Editing an antibody against a FixG domain protein

The target is the FixG C-terminal immunoglobulin-like domain-containing protein from Erythrobacteraceae.

Target sequence: MAVGLGPLEKSGTTASERKGLYLTLRNPYPGAHRFRAFVEEGSGIAAERVTILPSVSTIAPGANRRILVVVDGLVPGEEVRFRLCAERIEERRVSVHARVCSKLGVRRLRSAR

Starting antibody Fv, with the heavy chain (HC) and light chain (LC) each numbered sequentially: VH: QVQLQESGAGLVKPSETLSLTCGVAGGSISGQLWSWIRQPPGKGLEWIGEIFGPGVRNYNPSLKSRVTISVDTSKSQFSLKLSSVTAADTAVYYCARESNTASAFNYFDYWGQGTLVTVSS VL: DIQMTQSPSILSASVGDRVTITCRASQSSSAIVAWYQQKPGKAPTLVIYDNSNLASGVPSRFSGTESGTEFTLTISSLQPDDFATYYCQQANMQSFTFGQGTKLEIK

The predicted pose of the binder on its target:
Amino acid sequence: MAVGLGPLEKSGTTASERKGLYLTLRNPYPGAHRFRAFVEEGSGIAAERVTILPSVSTIAPGANRRILVVVDGLVPGEEVRFRLCAERIEERRVSVHARVCSKLGVRRLRSAR
Amino acid sequence: QVQLQESGAGLVKPSETLSLTCGVAGGSISGQLWSWIRQPPGKGLEWIGEIFGPGVRNYNPSLKSRVTISVDTSKSQFSLKLSSVTAADTAVYYCARESNTASAFNYFDYWGQGTLVTVSS
Amino acid sequence: DIQMTQSPSILSASVGDRVTITCRASQSSSAIVAWYQQKPGKAPTLVIYDNSNLASGVPSRFSGTESGTEFTLTISSLQPDDFATYYCQQANMQSFTFGQGTKLEIK
């Protein structure tokens, strides 16, 4: 059983400097646990350009929590691809790295002229 | 604390556009999710949609084709437009803030007092 | 879409009673559930969030529990201020869904 993060691939376009993508984070485990979501280092975007709401969540067994991923600072014509990952926080002692990542893409439309 | 206040016309003709504004005081409008929720007289609550900045909107699928939610950060306001209204759109309209703490996301922690909008010919 | 079905629609009770209101989700994936209290002519106010956490200022006689797809609001000793309409609410991936409401009225 692994952390659920869906969809595993998602993209979107915007006419503005900002684009949001909704993902679902699921706790497949029998107990309540804490999870974090984060931008994978080196995956294509500086982490400060990305807001994750929420970036840490406690999720009941078998439950889902919606998360919103917002990319900011887009310039006209810019396309960004990166990975957003989620993992269970308390697994550090067990040394099980059951992370899952979604491939996200956002593009800002070029200005019409 | 955060205070929300709805304003706009209380009477709208059928087929026209319902337009409301929510003023936000006592907190920043930026960095928060803001929603519109309605309640027909004597009936339950229906979520209309939410906004986080100009590029991030999410609408109730049953209303999506008729809904526009906007934010004006300089005026600390967000707004609702609902087009092509009928008598079924008569309701008390609330603006609300969605909680964004890591432990309490997905519920509405502040509500406006509500404003009745009647759709009548 | 996940629908939330509340029961009962109307509950008559006396001060001091223990009352229970149930909300059932239409799908097996558990949601995060909140409960709201609404008095006539007023906006809803939050009572319970994340299934079982009391909102600020809510008396300890209120409690929330979950079991599978079933969520329960309990008032352990009903007070006059508790007569109101109660709504459950949950979020799925794309929207928020409210139950149809339970009117708690004086017997």
């Amino acid at each position: 059983m692994a952390v659920g993060l869906g969809p595993l691939e998602k993209s979107g376009t915007t006419a503005s400097e900002r684009k949001g993508l909704y993902l679902t984070l699921r706790n497949p485990y029998p107990g309540a646990h804490r999870f974090r979501a984060f931008v994978e280092e080196g995956s294509g975007i500086a982490a400060e350009r990305v807001t994750i709401l929420p970036s840490v969540s406690t999720i009941a067994p078998g439950a889902n929590r919606r998360i919103l991923v917002v990319v900011d600072g887009l310039v006209p014509g810019e396309e960004v691809r990166f990975r957003l990952c989620a993992e269970r926080i308390e697994e550090r002692r067990v040394s099980v790295h059951a992370r899952v990542c979604s491939k996200l893409g956002v593009r800002r439309l070029r200005s019409a002229r | 604390q955060v205070q929300l206040q709805e304003s706009g016309a209380g009477l709208v003709k059928p087929s026209e556009t319902l337009s409301l504004t929510c003023g936000v005081a006592g907190g920043s409008i930026s960095g928060q999710l803001w929603s519109w929720i309605r309640q027909p007289p004597g009936k339950g609550l229906e979520w209309i949609g939410e906004i986080f900045g100009p590029g991030v909107r999410n609408y109730n699928p049953s209303l999506k084709s008729r809904v526009t939610i906007s934010v004006d950060t300089s005026k600390s306001q967000f707004s609702l437009k609902l087009s092509s209204v009928t008598a079924a759109d008569t309701a008390v309209y609330y603006c609300a803030r969605e909680s964004n703490t890591a432990s309490a996301f997905n519920y509405f922690d502040y509500w406006g007092q509500g404003t009745l909008v009647t759709v009548s010919s | 879409d996940i629908q939330m079905t509340q029961s009962p629609s109307i509950l008559s009770a006396s001060v001091g009673d223990r009352v229970t209101i149930t909300c059932r989700a239409s799908q097996s994936s558990s949601a995060i559930v909140a409960w709201y209290q609404q008095k006539p002519g007023k906006a809803p106010t939050l009572v319970i969030y994340d299934n079982s956490n009391l909102a600020s200022g809510v008396p300890s006689r209120f409690s929330g529990t979950e079991s599978g797809t079933e969520f329960t609001l309990t008032i352990s000793s009903l007070q006059p201020d508790d007569f109101a309409t109660y709504y459950c609410q949950q979020a799925n991936m794309q929207s928020f869904t409210f139950g149809q409401g339970t009117k708690l009225e004086i017997k």

All structures and binding outcomes here are computed predictions, and none comes from an experiment.

1. The first variant carries LC Ile32→Gln and LC Phe96→Asp, and its predicted binding is weaker than that of the parent, the best design so far. In the parent, LC Ile32 rests against target Arg65 and LC Phe96 against target Arg66. The variant cannot be placed reliably, so its contacts are unknown. Both edits remove nonpolar surface, which may suit these long arginine side chains better than a polar partner does.

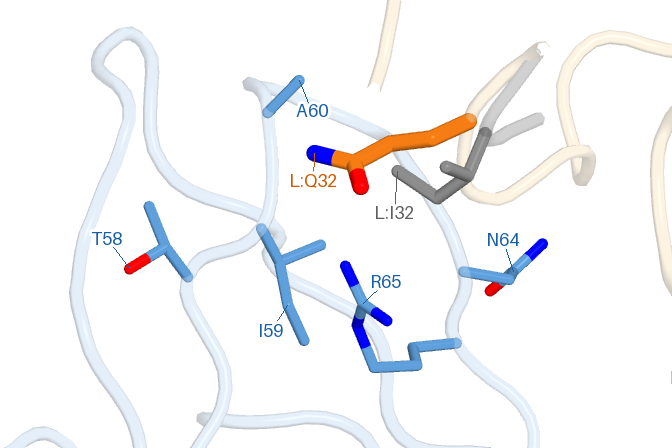
LC Ile32→Gln is laid onto the parent's pose near target Asn64 and Arg65, with the old side chain gray, the new one orange and target residues blue. Throughout, dashed lines are the polar contacts of just the one model drawn; the text counts only contacts that most of the models share.

2. With HC Leu33→Tyr and LC Met93→Trp, predicted affinity drops sharply. HC Leu33 originally sits against target Leu68, while LC Met93 only grazes target Tyr22, Thr24 and Arg66. The larger rings might crowd the interface, but there is no trustworthy pose to confirm it.

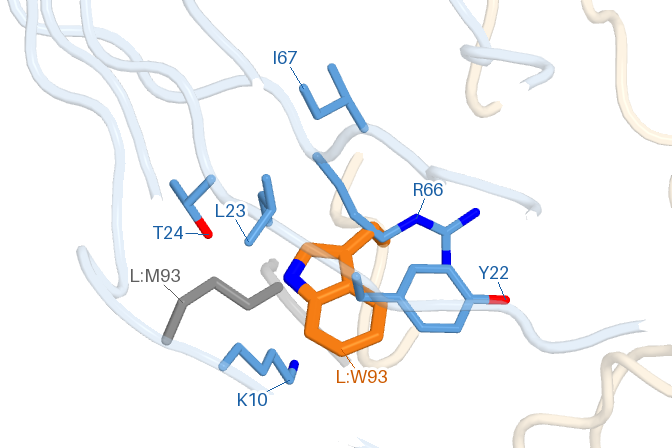
LC Met93→Trp is overlaid on the parent's pose beside target Tyr22, Thr24 and Arg66.

3. HC Phe52→Tyr and HC Phe105→Tyr are expected to leave the antibody far better able to bind. Each adds a hydroxyl to an existing ring. In CDR-H2, HC Tyr52 keeps the hydrophobic contacts with target Leu53, Leu68 and Val70. In CDR-H3, HC Tyr105 lies against target Arg65, giving up a contact with target Pro54 and a backbone hydrogen bond to that arginine. Target Arg65 also loses its salt bridge with LC Asp50 but gains hydrogen bonds to HC Asn100 and the HC Thr101 backbone. This rearrangement may explain the gain, though neither edit can be credited alone. Both carry forward.

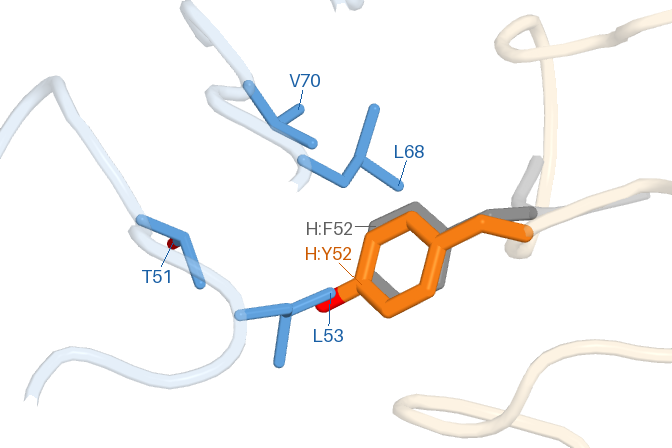
HC Phe52→Tyr is shown with target Leu53, Leu68 and Val70.

4. Next come HC Ser103→Lys and LC Phe96→Val, and modelled binding is much weaker than the parent's. HC position 103 stays peripheral, brushing target Thr58 before and target Val56 after. LC Val96 makes no stable contact, probably being too short to replace the ring against target Arg66. Three CDR-H3 hydrogen bonds to target Arg65 and Thr58 also disappear.

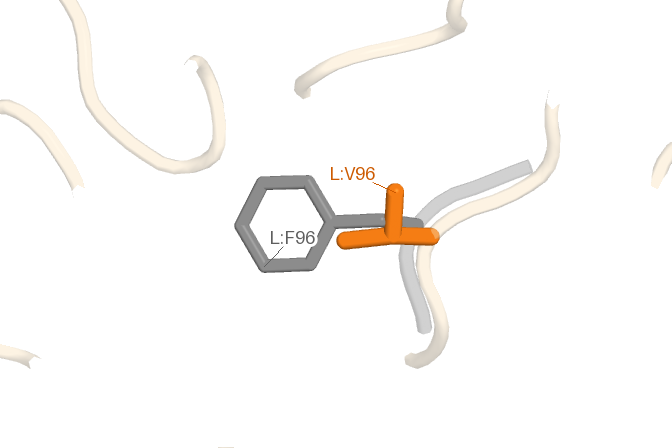
LC Phe96→Val is shown with the parent laid onto the new pose and no target residue close enough to draw.

5. Predicted affinity for HC Asn58→Asp with HC Ser103→Gln falls steeply. HC Asp58 stays against target Tyr22 and forms a salt bridge with target Arg66, but HC Glu98 loses its own bridge to that arginine, so the new acid may merely displace an existing partner. HC Gln103 finds no lasting contact. Despite some new packing elsewhere, HC Tyr52 leaves target Leu68 and HC Thr101 releases target Arg65.

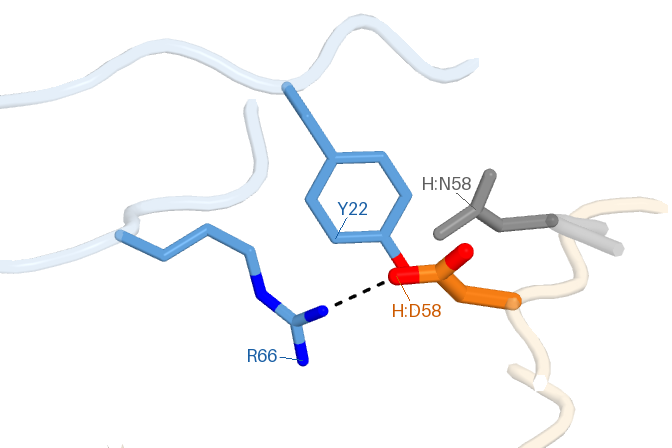
HC Asn58→Asp appears beside target Tyr22 and Arg66.

6. HC Ala102→Trp is predicted to leave the antibody much less able to bind. The alanine touches target Val56, and its backbone hydrogen-bonds to target Arg65 and the backbone of target Thr58. Tryptophan only skims this surface. Those bonds vanish, along with the ones from HC Asn100 and HC Thr101 to target Arg65, suggesting that the bulky ring keeps CDR-H3 from settling against the strand.

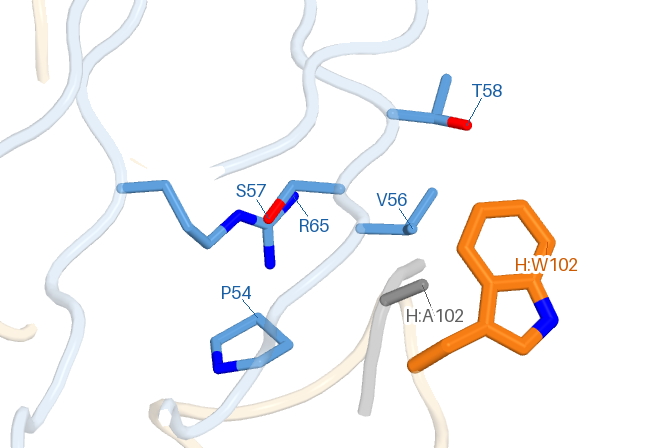
HC Ala102→Trp is shown with target Val56, Ser57, Thr58 and Arg65.

7. This trial tests HC Glu50→Val, and computed binding is far weaker than the parent's. The glutamate hydrogen-bonds to target Tyr22 and forms a salt bridge with target Arg66. Valine can do neither and hardly reaches the tyrosine. The antibody shifts, losing contacts with target Leu68 and Arg65, so this acid appears to anchor the wider interface.

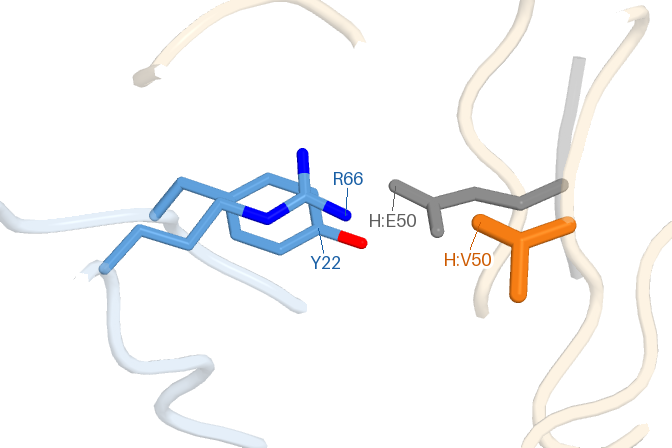
HC Glu50→Val is drawn with target Tyr22 and Arg66.

8. With HC Tyr52→Thr and HC Ala102→Ser, predicted affinity goes down a long way. Threonine is probably too small to cover target Leu53, Leu68 and Val70, and serine adds polarity where alanine meets target Val56. No dependable pose emerges, and the two effects cannot be separated.

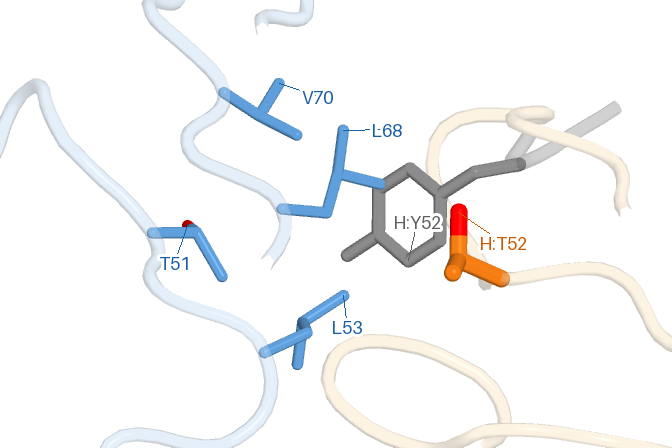
HC Tyr52→Thr appears with target Leu53, Leu68 and Val70.

9. HC Gly55→Leu and LC Met93→Tyr are expected to make the antibody a much poorer binder. In the parent, HC Gly55 lies at the fringe of target Ser16 and Arg18, and LC Met93 leans on target Tyr22. Leucine offers its polar neighbours no side-chain hydrogen bond, and tyrosine is less adaptable than methionine. Either could matter, but the modelled complex is too uncertain to tell.

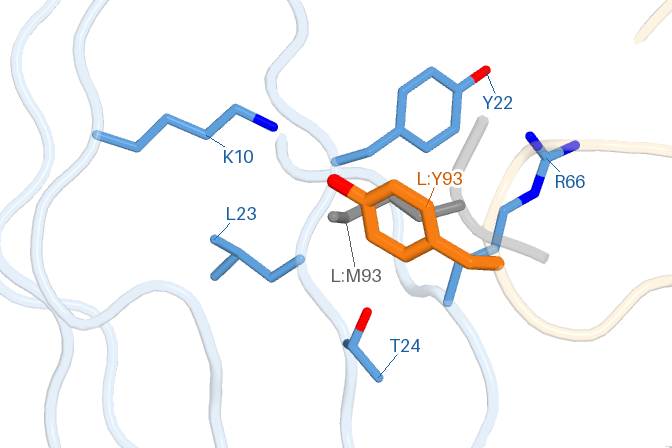
LC Met93→Tyr is laid onto the parent's pose near target Tyr22, Leu23 and Arg66.

10. Here the edit is HC Ala102→Glu, and predicted binding is stronger than the parent's. Glutamate keeps the contact with target Val56 and the backbone pairing with target Thr58, though not the backbone bond to target Arg65. It adds a salt bridge to target Arg34, packing against target Ser57 and another hydrogen bond to target Thr58. LC Ile32 also meets target Ala63. Unlike tryptophan, this slim, flexible side chain seems to reach new partners without unseating the loop. The edit joins the parent.

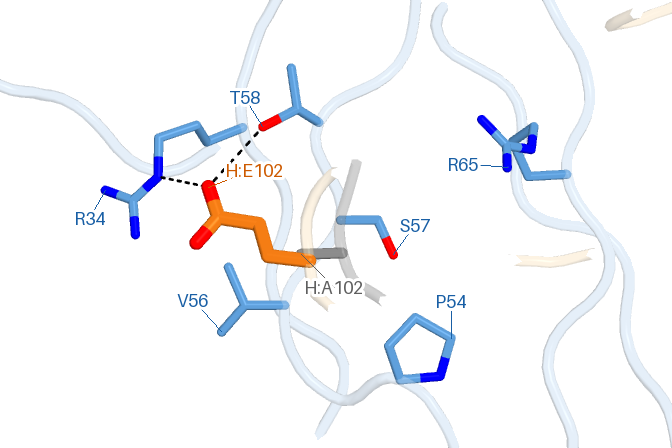
HC Ala102→Glu is shown with target Arg34, Val56, Ser57 and Thr58.

11. Predicted affinity for HC Val56→Ile goes down. Isoleucine keeps the valine's contacts with target Arg18, Gly20, Leu68 and Val70 and adds target Lys19, while LC Met93 loses touch with target Pro7. These small changes do not clearly explain the decline.

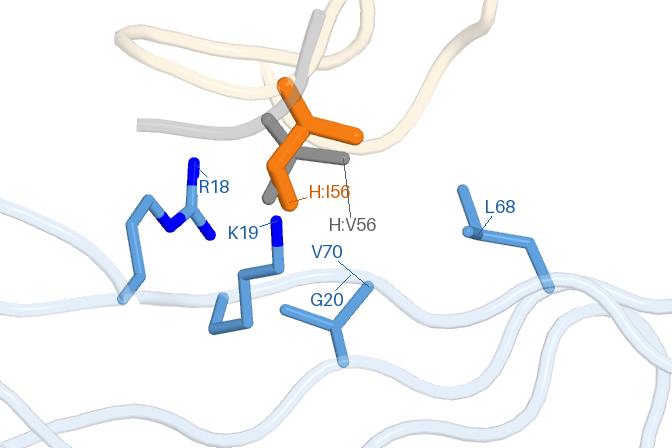
HC Val56→Ile sits among target Arg18, Lys19, Gly20, Leu68 and Val70.

12. HC Glu50→Tyr and HC Asn58→Phe are predicted to leave the antibody far less able to bind. Both rings contact target Tyr22, and HC Tyr50 preserves the hydrogen bond to it while reaching target Leu68. However, the salt bridge to target Arg66 is gone, the pose moves and the LC loses contacts with target Pro7, Leu23 and Ala63. As in trial 7, the missing charge is a likely cause.

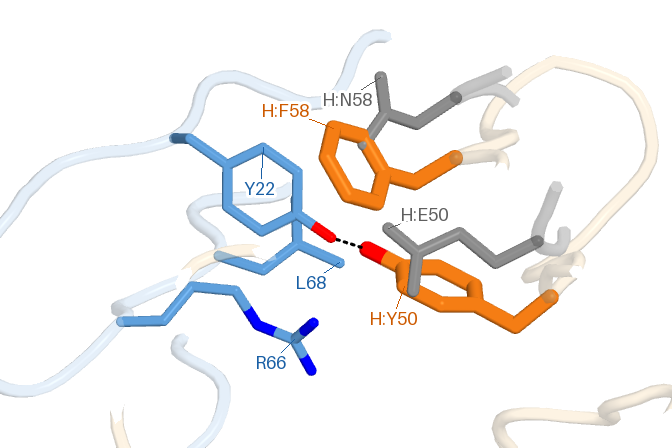
HC Glu50→Tyr and HC Asn58→Phe are shown with target Tyr22, Arg66 and Leu68.

13. This variant pairs HC Gly55→Arg with LC Phe96→Trp, and its computed binding is much weaker than the parent's. The first edit puts a positive charge near target Arg18, and the second enlarges the ring beside target Arg66. Repulsion and crowding are plausible, but remain guesses without a reliable structure.

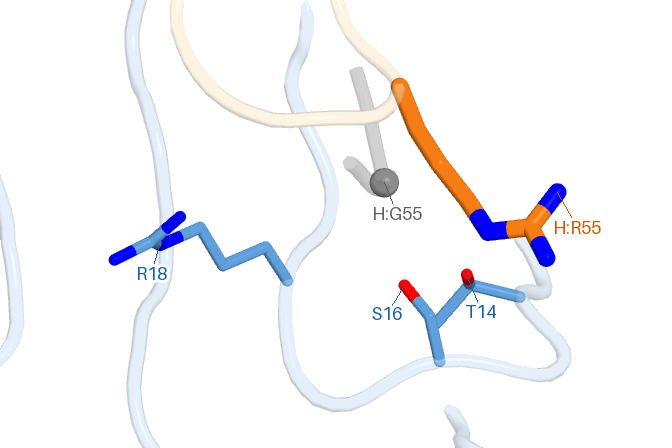
HC Gly55→Arg appears near target Thr14, Ser16 and Arg18.

14. With HC Glu98→Asp and HC Asn106→Arg, predicted affinity plunges. Aspartate keeps the charge but is one carbon shorter, and the salt bridge to target Arg66 is lost. HC Arg106 brings a like charge close to that same arginine, which the asparagine only brushed. Both changes probably hurt. The LC Gln94 backbone gains a hydrogen bond to target Arg66, but HC Glu102 loses part of its hold on target Ser57 and Thr58.

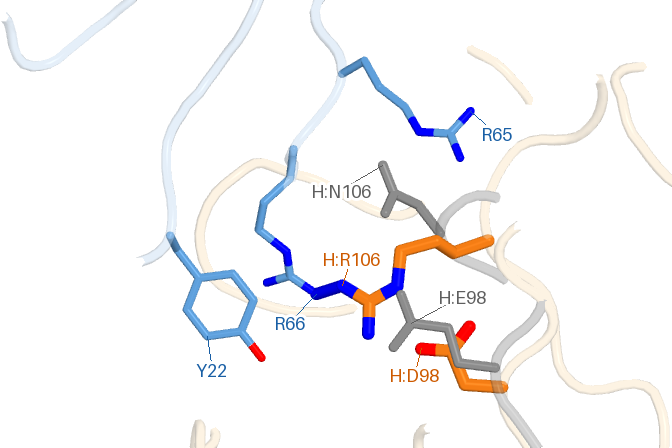
HC Glu98→Asp and HC Asn106→Arg are drawn with target Tyr22, Arg65 and Arg66.

15. HC Tyr52→Phe and LC Met93→Asn are expected to reduce the antibody's ability to bind. Phenylalanine covers the same three hydrophobic residues as tyrosine. Asparagine gives up the methionine's contacts with target Pro7, Tyr22 and Leu23 and scarcely meets target Arg66, while LC Ile32 leaves target Ala63. The lost packing could explain the result, though the missing hydroxyl may contribute too.

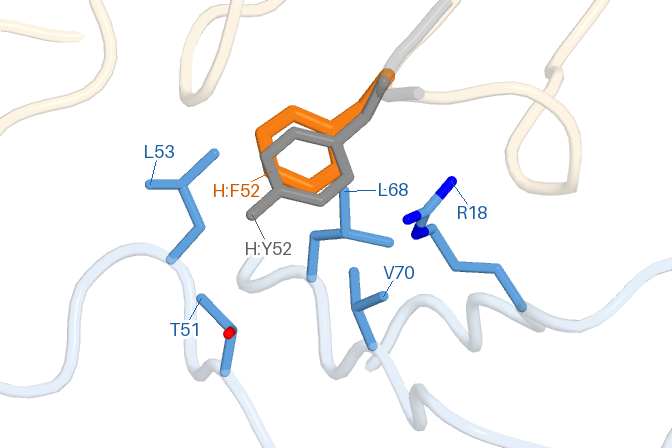
HC Tyr52→Phe is shown beside target Leu53, Leu68 and Val70.

16. The edits here are HC Gly55→Asp and HC Asn58→Phe, and modelled binding is stronger than the parent's. Where glycine made only glancing contact, HC Asp55 hydrogen-bonds to target Ser16 and forms a salt bridge with target Arg18. HC Phe58 keeps target Tyr22 and extends to target Gly20 and Leu68. HC Pro54 now meets target Arg18 and HC Asn100 bonds to the backbone of target Leu53, although HC Val56 leaves target Leu68 and Val70. Charge pairing and broader packing may both help, and both edits are kept.

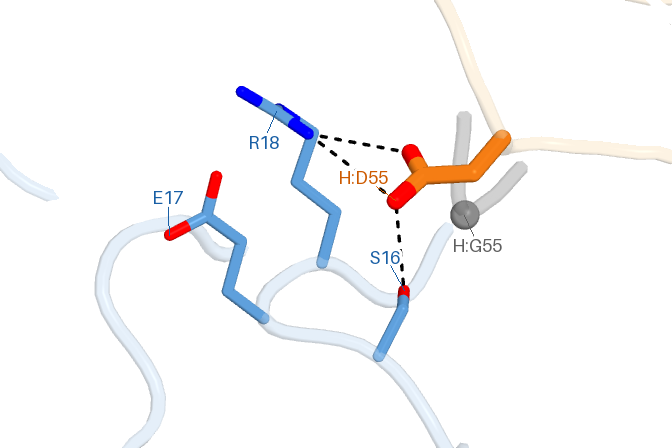
HC Gly55→Asp appears with target Ser16, Glu17 and Arg18.

The best design comes from trial 16 and is predicted to bind far better than the starting antibody. It carries HC Phe52→Tyr, HC Gly55→Asp, HC Asn58→Phe, HC Ala102→Glu and HC Phe105→Tyr, with the LC unchanged.

Final sequences: VH: QVQLQESGAGLVKPSETLSLTCGVAGGSISGQLWSWIRQPPGKGLEWIGEIYGPDVRFYNPSLKSRVTISVDTSKSQFSLKLSSVTAADTAVYYCARESNTESAYNYFDYWGQGTLVTVSS VL: DIQMTQSPSILSASVGDRVTITCRASQSSSAIVAWYQQKPGKAPTLVIYDNSNLASGVPSRFSGTESGTEFTLTISSLQPDDFATYYCQQANMQSFTFGQGTKLEIK

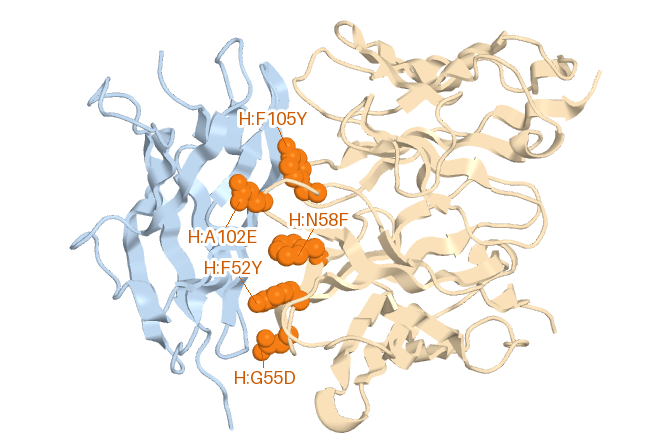
The whole final complex shows the target in pale blue, the antibody in pale orange and the side chains that differ from the start as orange spheres.

Against this target, the predictions favor acids placed within reach of its arginines: HC Glu50 and HC Glu98 for target Arg66, HC Glu102 for target Arg34, and HC Asp55 for target Arg18. The evidence is cleanest at HC positions 50 and 102, which were edited alone. They also favor aromatic rings, with HC Tyr52 over target Leu53, Leu68 and Val70, HC Phe58 against target Tyr22, HC Tyr105 against target Arg65 and LC Phe96 against target Arg66. Flexible LC Met93 covers target Tyr22 and Leu23, and CDR-H3 lies close enough to hydrogen-bond to target Thr58 and Arg65.

The predictions argue against removing the charge at HC position 50, placing a bulky ring at HC position 102 or enlarging HC Val56 to isoleucine. Paired edits suggest, less firmly, avoiding a shorter acid at HC position 98, positive charges beside the target's arginines, and replacements for LC Met93 or LC Phe96.